Mutating a minibinder against a DUF4123 domain-containing protein

The target is a DUF4123 domain-containing protein from Sphingomonadaceae, possibly a single domain of it.

Target sequence: MADAPQQWYAIIDCAQDPRLGQLVRSCRAHMCLYKGDLDPQIADVAPYLVVIDPNEPLLATWQEHGKGGNWGLMLLSSLSLEDLQKHFRKFMQAKLPDGTVSLFRFYDPRVFNSFIRSATDEERKPWFKGIRQYSVEAEDGAGHFDYKWKEGKLLMGDQALA

Starting binder sequence: GFEEIEKLLRTLAENGLISEEVFKELIDEVRSLENEEEYEKAYQFIIDKFKQVLRNPYIILFLVSQ

Every structure and outcome here is a computed prediction, not a laboratory measurement.

The first candidate changes I to V at position 59 of the binder, and its predicted affinity matches that of the starting design, which remains the current lead. Both side chains, in helix 4, only graze target S102 and L103, so trimming one carbon probably sacrifices little.

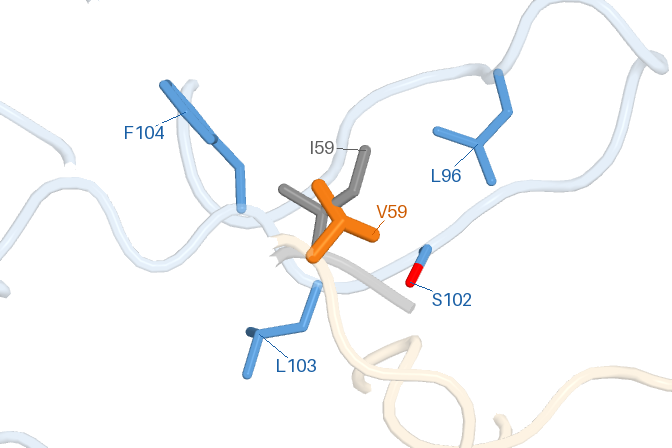
I to V at position 59 near target L96, S102, L103 and F104, with the old side chain gray, the new one orange and target residues blue. The close-ups each come from a single predicted structure, whose polar contacts are dashed; a bond that most other predictions lack is treated as absent in the text.

Relative to the current lead, I to T at position 59 is predicted to make an equivalent binder. The polar threonine brushes only target L103, while binder I60 settles against target S102. Position 59 seems to depend little on hydrophobic bulk, and the lead is unchanged.

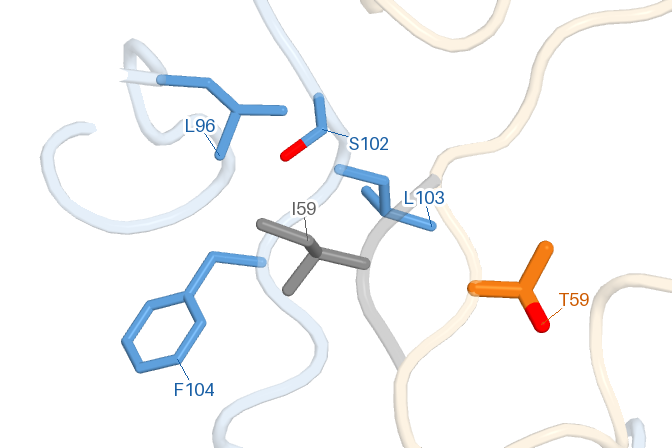
I to T at position 59, with target L96, S102, L103 and F104.

Once T to I at position 11 is made, the binder is expected to grip the target more tightly than the current lead does. In helix 1, threonine hardly reaches the target loop residues K35, D37 and L38, whereas isoleucine rests against D37. The larger, nonpolar side chain plausibly covers the carbon atoms of that aspartate better. This candidate becomes the current lead.

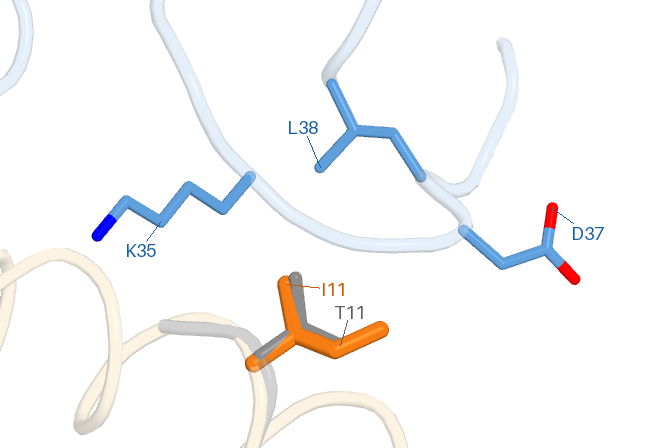
T to I at position 11, with target K35, D37 and L38.

If F to I at position 50 is engineered into this binder, the target is predicted to find it a far tighter partner. From helix 3, phenylalanine lies against target Y34 and I42, while isoleucine keeps only I42. The contacts alone do not explain so large a gain, although a compact side chain may fit the space more comfortably than a ring. The mutation is carried forward.

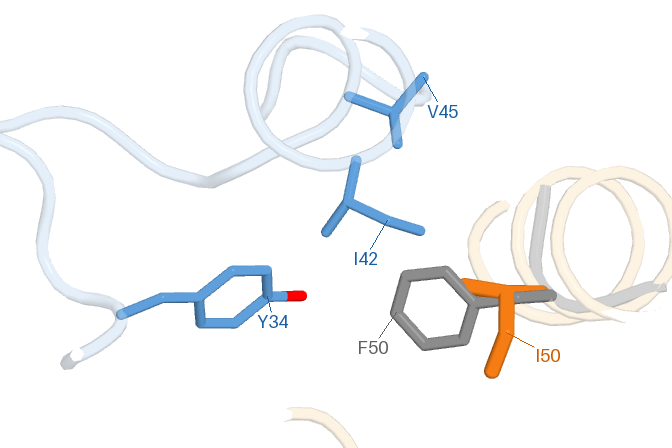
F to I at position 50, with target Y34, I42 and V45.

The next candidate carries L to F at position 54, and predicted affinity falls relative to the current lead. Leucine, in helix 3, touches target A15, and its backbone hydrogen-bonds to target Q16 and R105. Phenylalanine keeps the R105 bond but lies against target Y34, I42, V45 and A46. Elsewhere, binder G16 loses its backbone pairing with target L103, and binder K51 its hydrogen bond to target Q41. The ring may win its contacts by displacing its neighbors, and leucine stays.

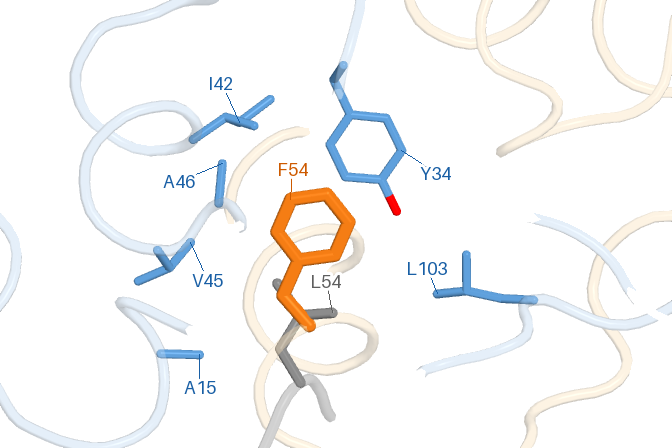
L to F at position 54, with target A15, Y34, I42, V45, A46 and L103.

Compared with the current lead, K to Y at position 7 gives an equally good binder in the prediction. Both helix 1 side chains lean on target D37, but only lysine forms a salt bridge with it. The broad ring, along with a new contact between binder I11 and target G36, may make up for the lost charge pair. The lead keeps lysine.

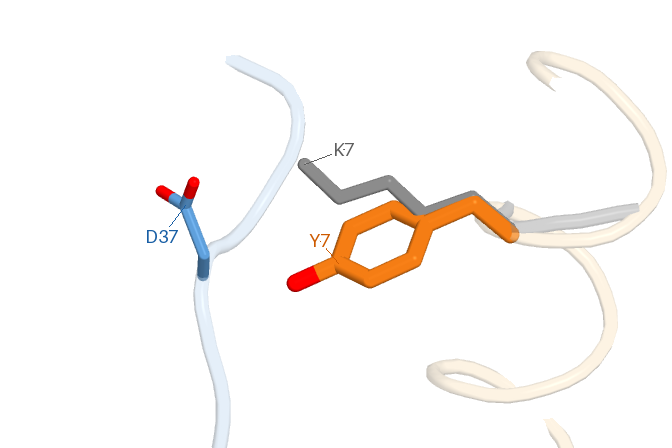
K to Y at position 7, with target D37.

With Y to K at position 43 and R to K at position 55, the binder is expected to hold the target more tightly than the current lead does. Both sites are in helix 3. Binder Y43 touches and hydrogen-bonds to target D39, whereas K43 forms a salt bridge with it. Binder R55 hydrogen-bonds to the backbone of target A15, whereas K55 only skims target A15, Q16 and R110. The charge pair is a plausible source of the gain, but this candidate cannot separate the mutations. Both enter the current lead.

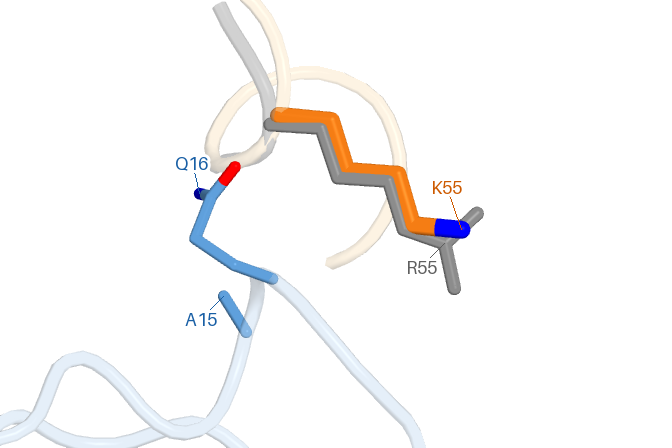
R to K at position 55, with target A15 and Q16.

If N to T at position 56 and P to G at position 57 are introduced together, the binder is predicted to be a looser partner. Loop position 56 grazes target R105 either way. Proline in helix 4 rests on target R110, but glycine gives up that contact and only brushes target S102 and R105. The binder shifts on the target, and its L12 leaves target I42. Exchanging a rigid residue for a flexible one may unsettle the helix, though the pair is judged as a whole. Neither mutation is kept.

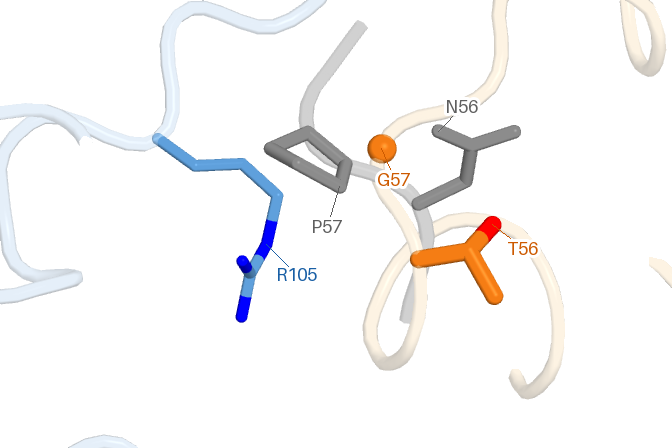
N to T at position 56 and P to G at position 57, with target R105 and the old binder laid onto the new pose.

Another candidate combines K to Y at position 7 with E to D at position 34, and its computed affinity matches the current lead's. Tyrosine again touches target D37 without a salt bridge, and this time binder I11 loses its contact with that aspartate. Binder position 34, in a loop, has no lasting contact with the target as either acid. The lead stays as it is.

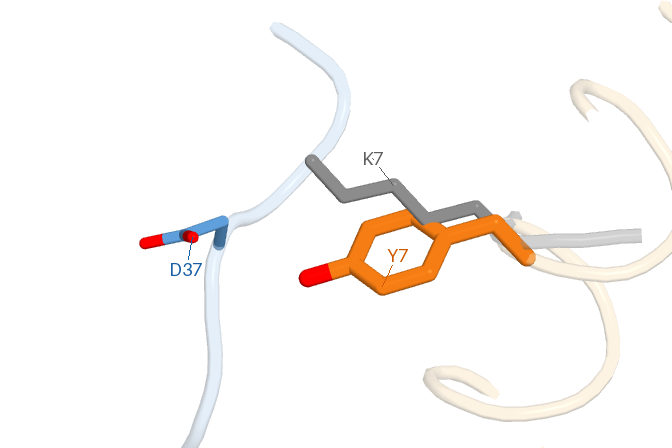
K to Y at position 7, with target D37.

Relative to the current lead, K to G at position 43 is predicted to make a poorer binder. The salt bridge to target D39 disappears, and glycine makes no stable contact in its place. This supports a role for the charge pair, although glycine may also destabilize helix 3. Lysine is retained.

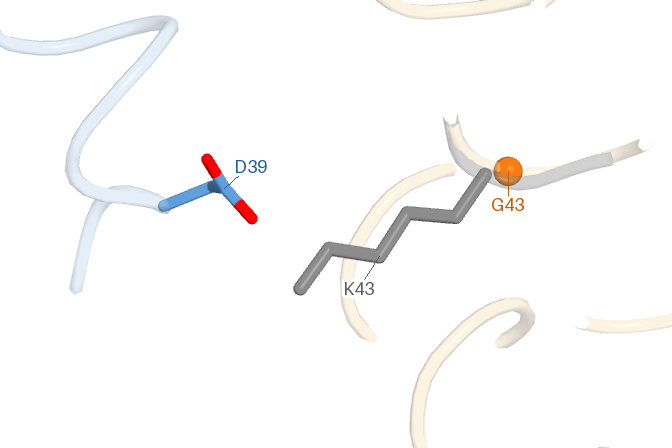
K to G at position 43, with target D39.

Once L to Q at position 12 is made, the binder is expected to grip far more loosely than the current lead. Leucine in helix 1 sits against target I42, which glutamine scarcely reaches. Binder I47 also loses target I42, while binder K7 and L54 no longer rest on target D37 and A15, respectively. A polar amide probably disrupts a hydrophobic cluster that positions much of the interface. The mutation is dropped.

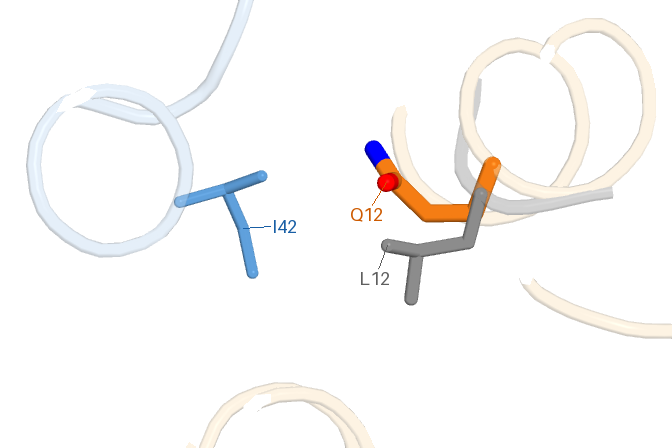
L to Q at position 12, with target I42.

If I to L at position 60 is built in, the target is predicted to find the binder an unchanged partner. Isoleucine in helix 4 lies against target L103 and R105, while leucine makes no persistent contact. Those contacts apparently contribute little, and the current lead stands.

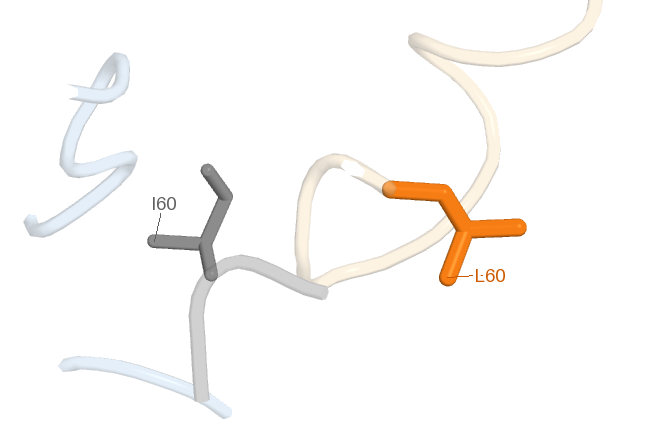
I to L at position 60, with the old binder laid onto the new pose.

A candidate with only N to T at position 56 has a predicted affinity level with the current lead's. A faint contact with target R105 becomes a hydrogen bond from the binder's backbone, without evident benefit, and the mutation is not adopted. Because it is harmless alone, the earlier paired loss probably comes from P to G at position 57, by itself or in combination.

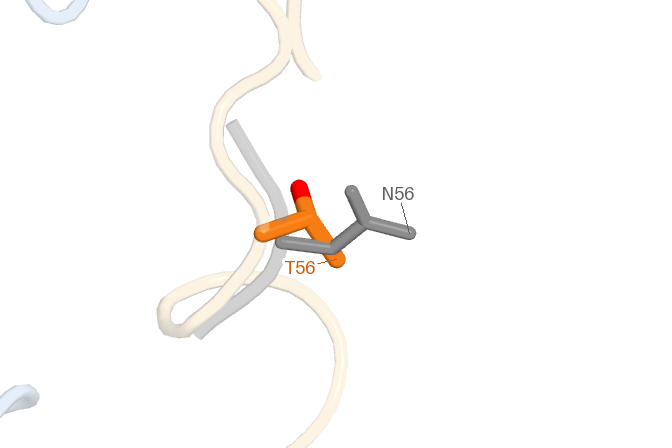
N to T at position 56 of the binder.

Against the current lead, I to L at position 50 together with K to T at position 55 makes a poorer binder in the prediction. Leucine only grazes target I42, where isoleucine sits firmly, and binder L12 loses that contact too. Threonine trades lysine's light contacts for a backbone hydrogen bond to target R110. Altered branching at position 50 may loosen the hydrophobic cluster, but neither mutation is tested alone. Both are set aside.

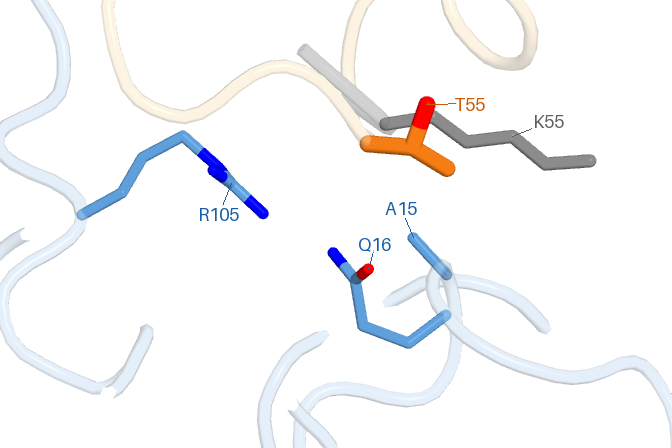
K to T at position 55, with target A15, Q16 and R105.

Once Q to K at position 52 and L to V at position 63 are made, the binder is expected to grip about as tightly as the current lead. These sites, in helices 3 and 4, have no lasting contact with the target before or after, which fits the outcome. Neither is carried forward.

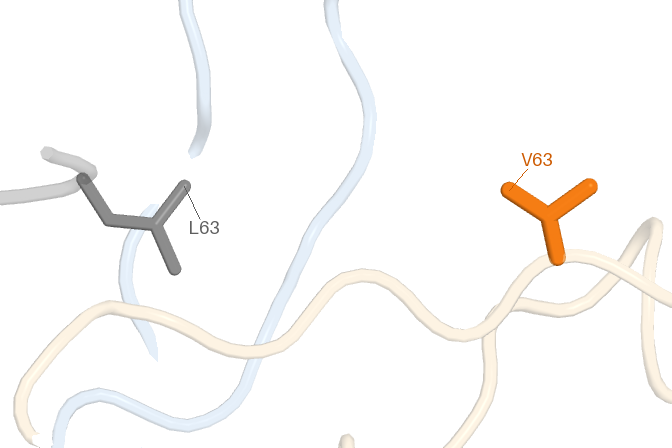
L to V at position 63, with the old binder laid onto the new pose.

If I to M at position 60 is introduced, the binder is predicted to be neither a tighter nor a looser partner. Like leucine, methionine gives up the contacts with target L103 and R105, although binder I59 now reaches R105. The position again looks tolerant, and the lead keeps isoleucine.

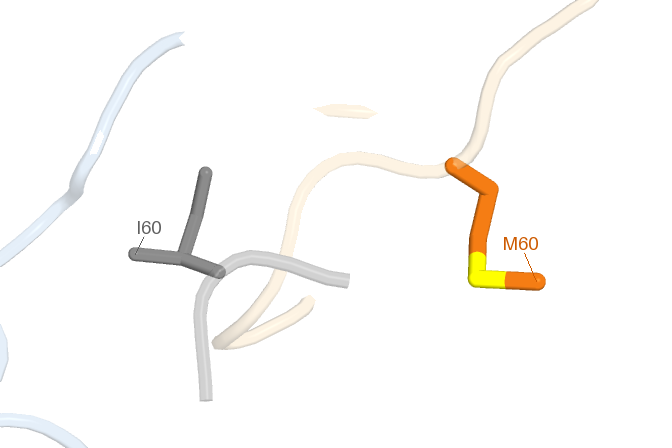
I to M at position 60, with the old binder laid onto the new pose.

A candidate with N to E at position 15 has a predicted affinity far below the current lead's. Asparagine in helix 1 rests on target Y34 and hydrogen-bonds to the backbone of target K35. Glutamate keeps both contacts, lies along K35 and adds a salt bridge to target R89. However, binder K7 no longer rests on target D37, binder L12 leaves target I42, and binder E14 loses its backbone hydrogen bond to target Q93. Accommodating the longer, charged side chain seems to cost more than the bridge repays, and asparagine stays.

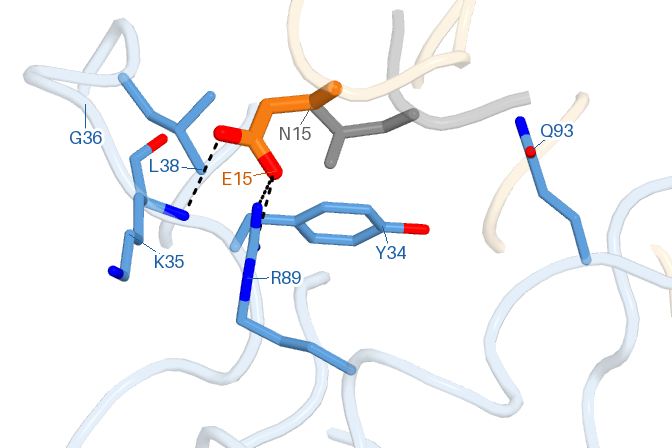
N to E at position 15, with target Y34, K35, G36, L38, R89 and Q93.

Relative to the current lead, N to D at position 15 is predicted to make a poorer binder. Aspartate keeps asparagine's contacts, adds a hydrogen bond to the backbone of target G36 and also pairs with target R89. Yet the binder shifts, its K7 loses the salt bridge to target D37, and its L12 again leaves target I42. Since aspartate is about the size of asparagine, length alone is unlikely to explain both losses, and the negative charge may pull the binder out of place. The mutation is not kept.

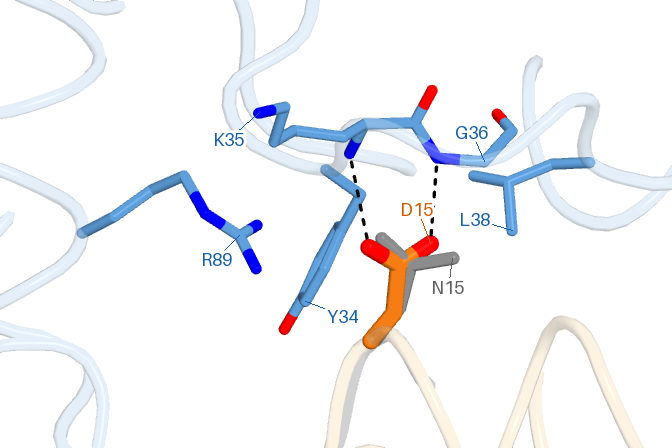
N to D at position 15, with target Y34, K35, G36, L38 and R89 and the old binder laid onto the new pose.

The best design overall carries T to I at position 11, Y to K at position 43, F to I at position 50 and R to K at position 55. It is predicted to bind far better than the starting design, and its interface is modelled with confidence.

Final binder sequence: GFEEIEKLLRILAENGLISEEVFKELIDEVRSLENEEEYEKAKQFIIDKIKQVLKNPYIILFLVSQ

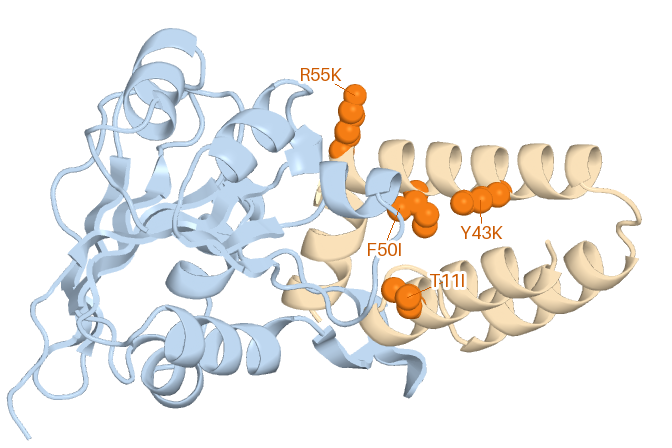
The final complex, with the target pale blue, the binder pale orange and the side chains that differ from the start as orange spheres.

The predictions favor a closely fitted hydrophobic cluster around target I42, made of binder L12, I47 and I50, with isoleucine much preferred to phenylalanine at position 50. Along the target's acidic loop, they favor isoleucine at binder position 11 against D37 and lysine at position 43 opposite D39, while position 7 accepts lysine or tyrosine. They also favor keeping the binder's neutral N15 against target Y34, its L54 against target A15 and V45, and probably its P57 against target R110. Binder positions 34, 52, 56, 59, 60 and 63 tolerate the mutations tried.

The changes to avoid in the binder are a polar residue at position 12, an acid at 15, an aromatic ring at 54, and glycine at 43 or, probably, 57. In these predictions, an added contact or salt bridge is a poor bargain when it disturbs the fit around it.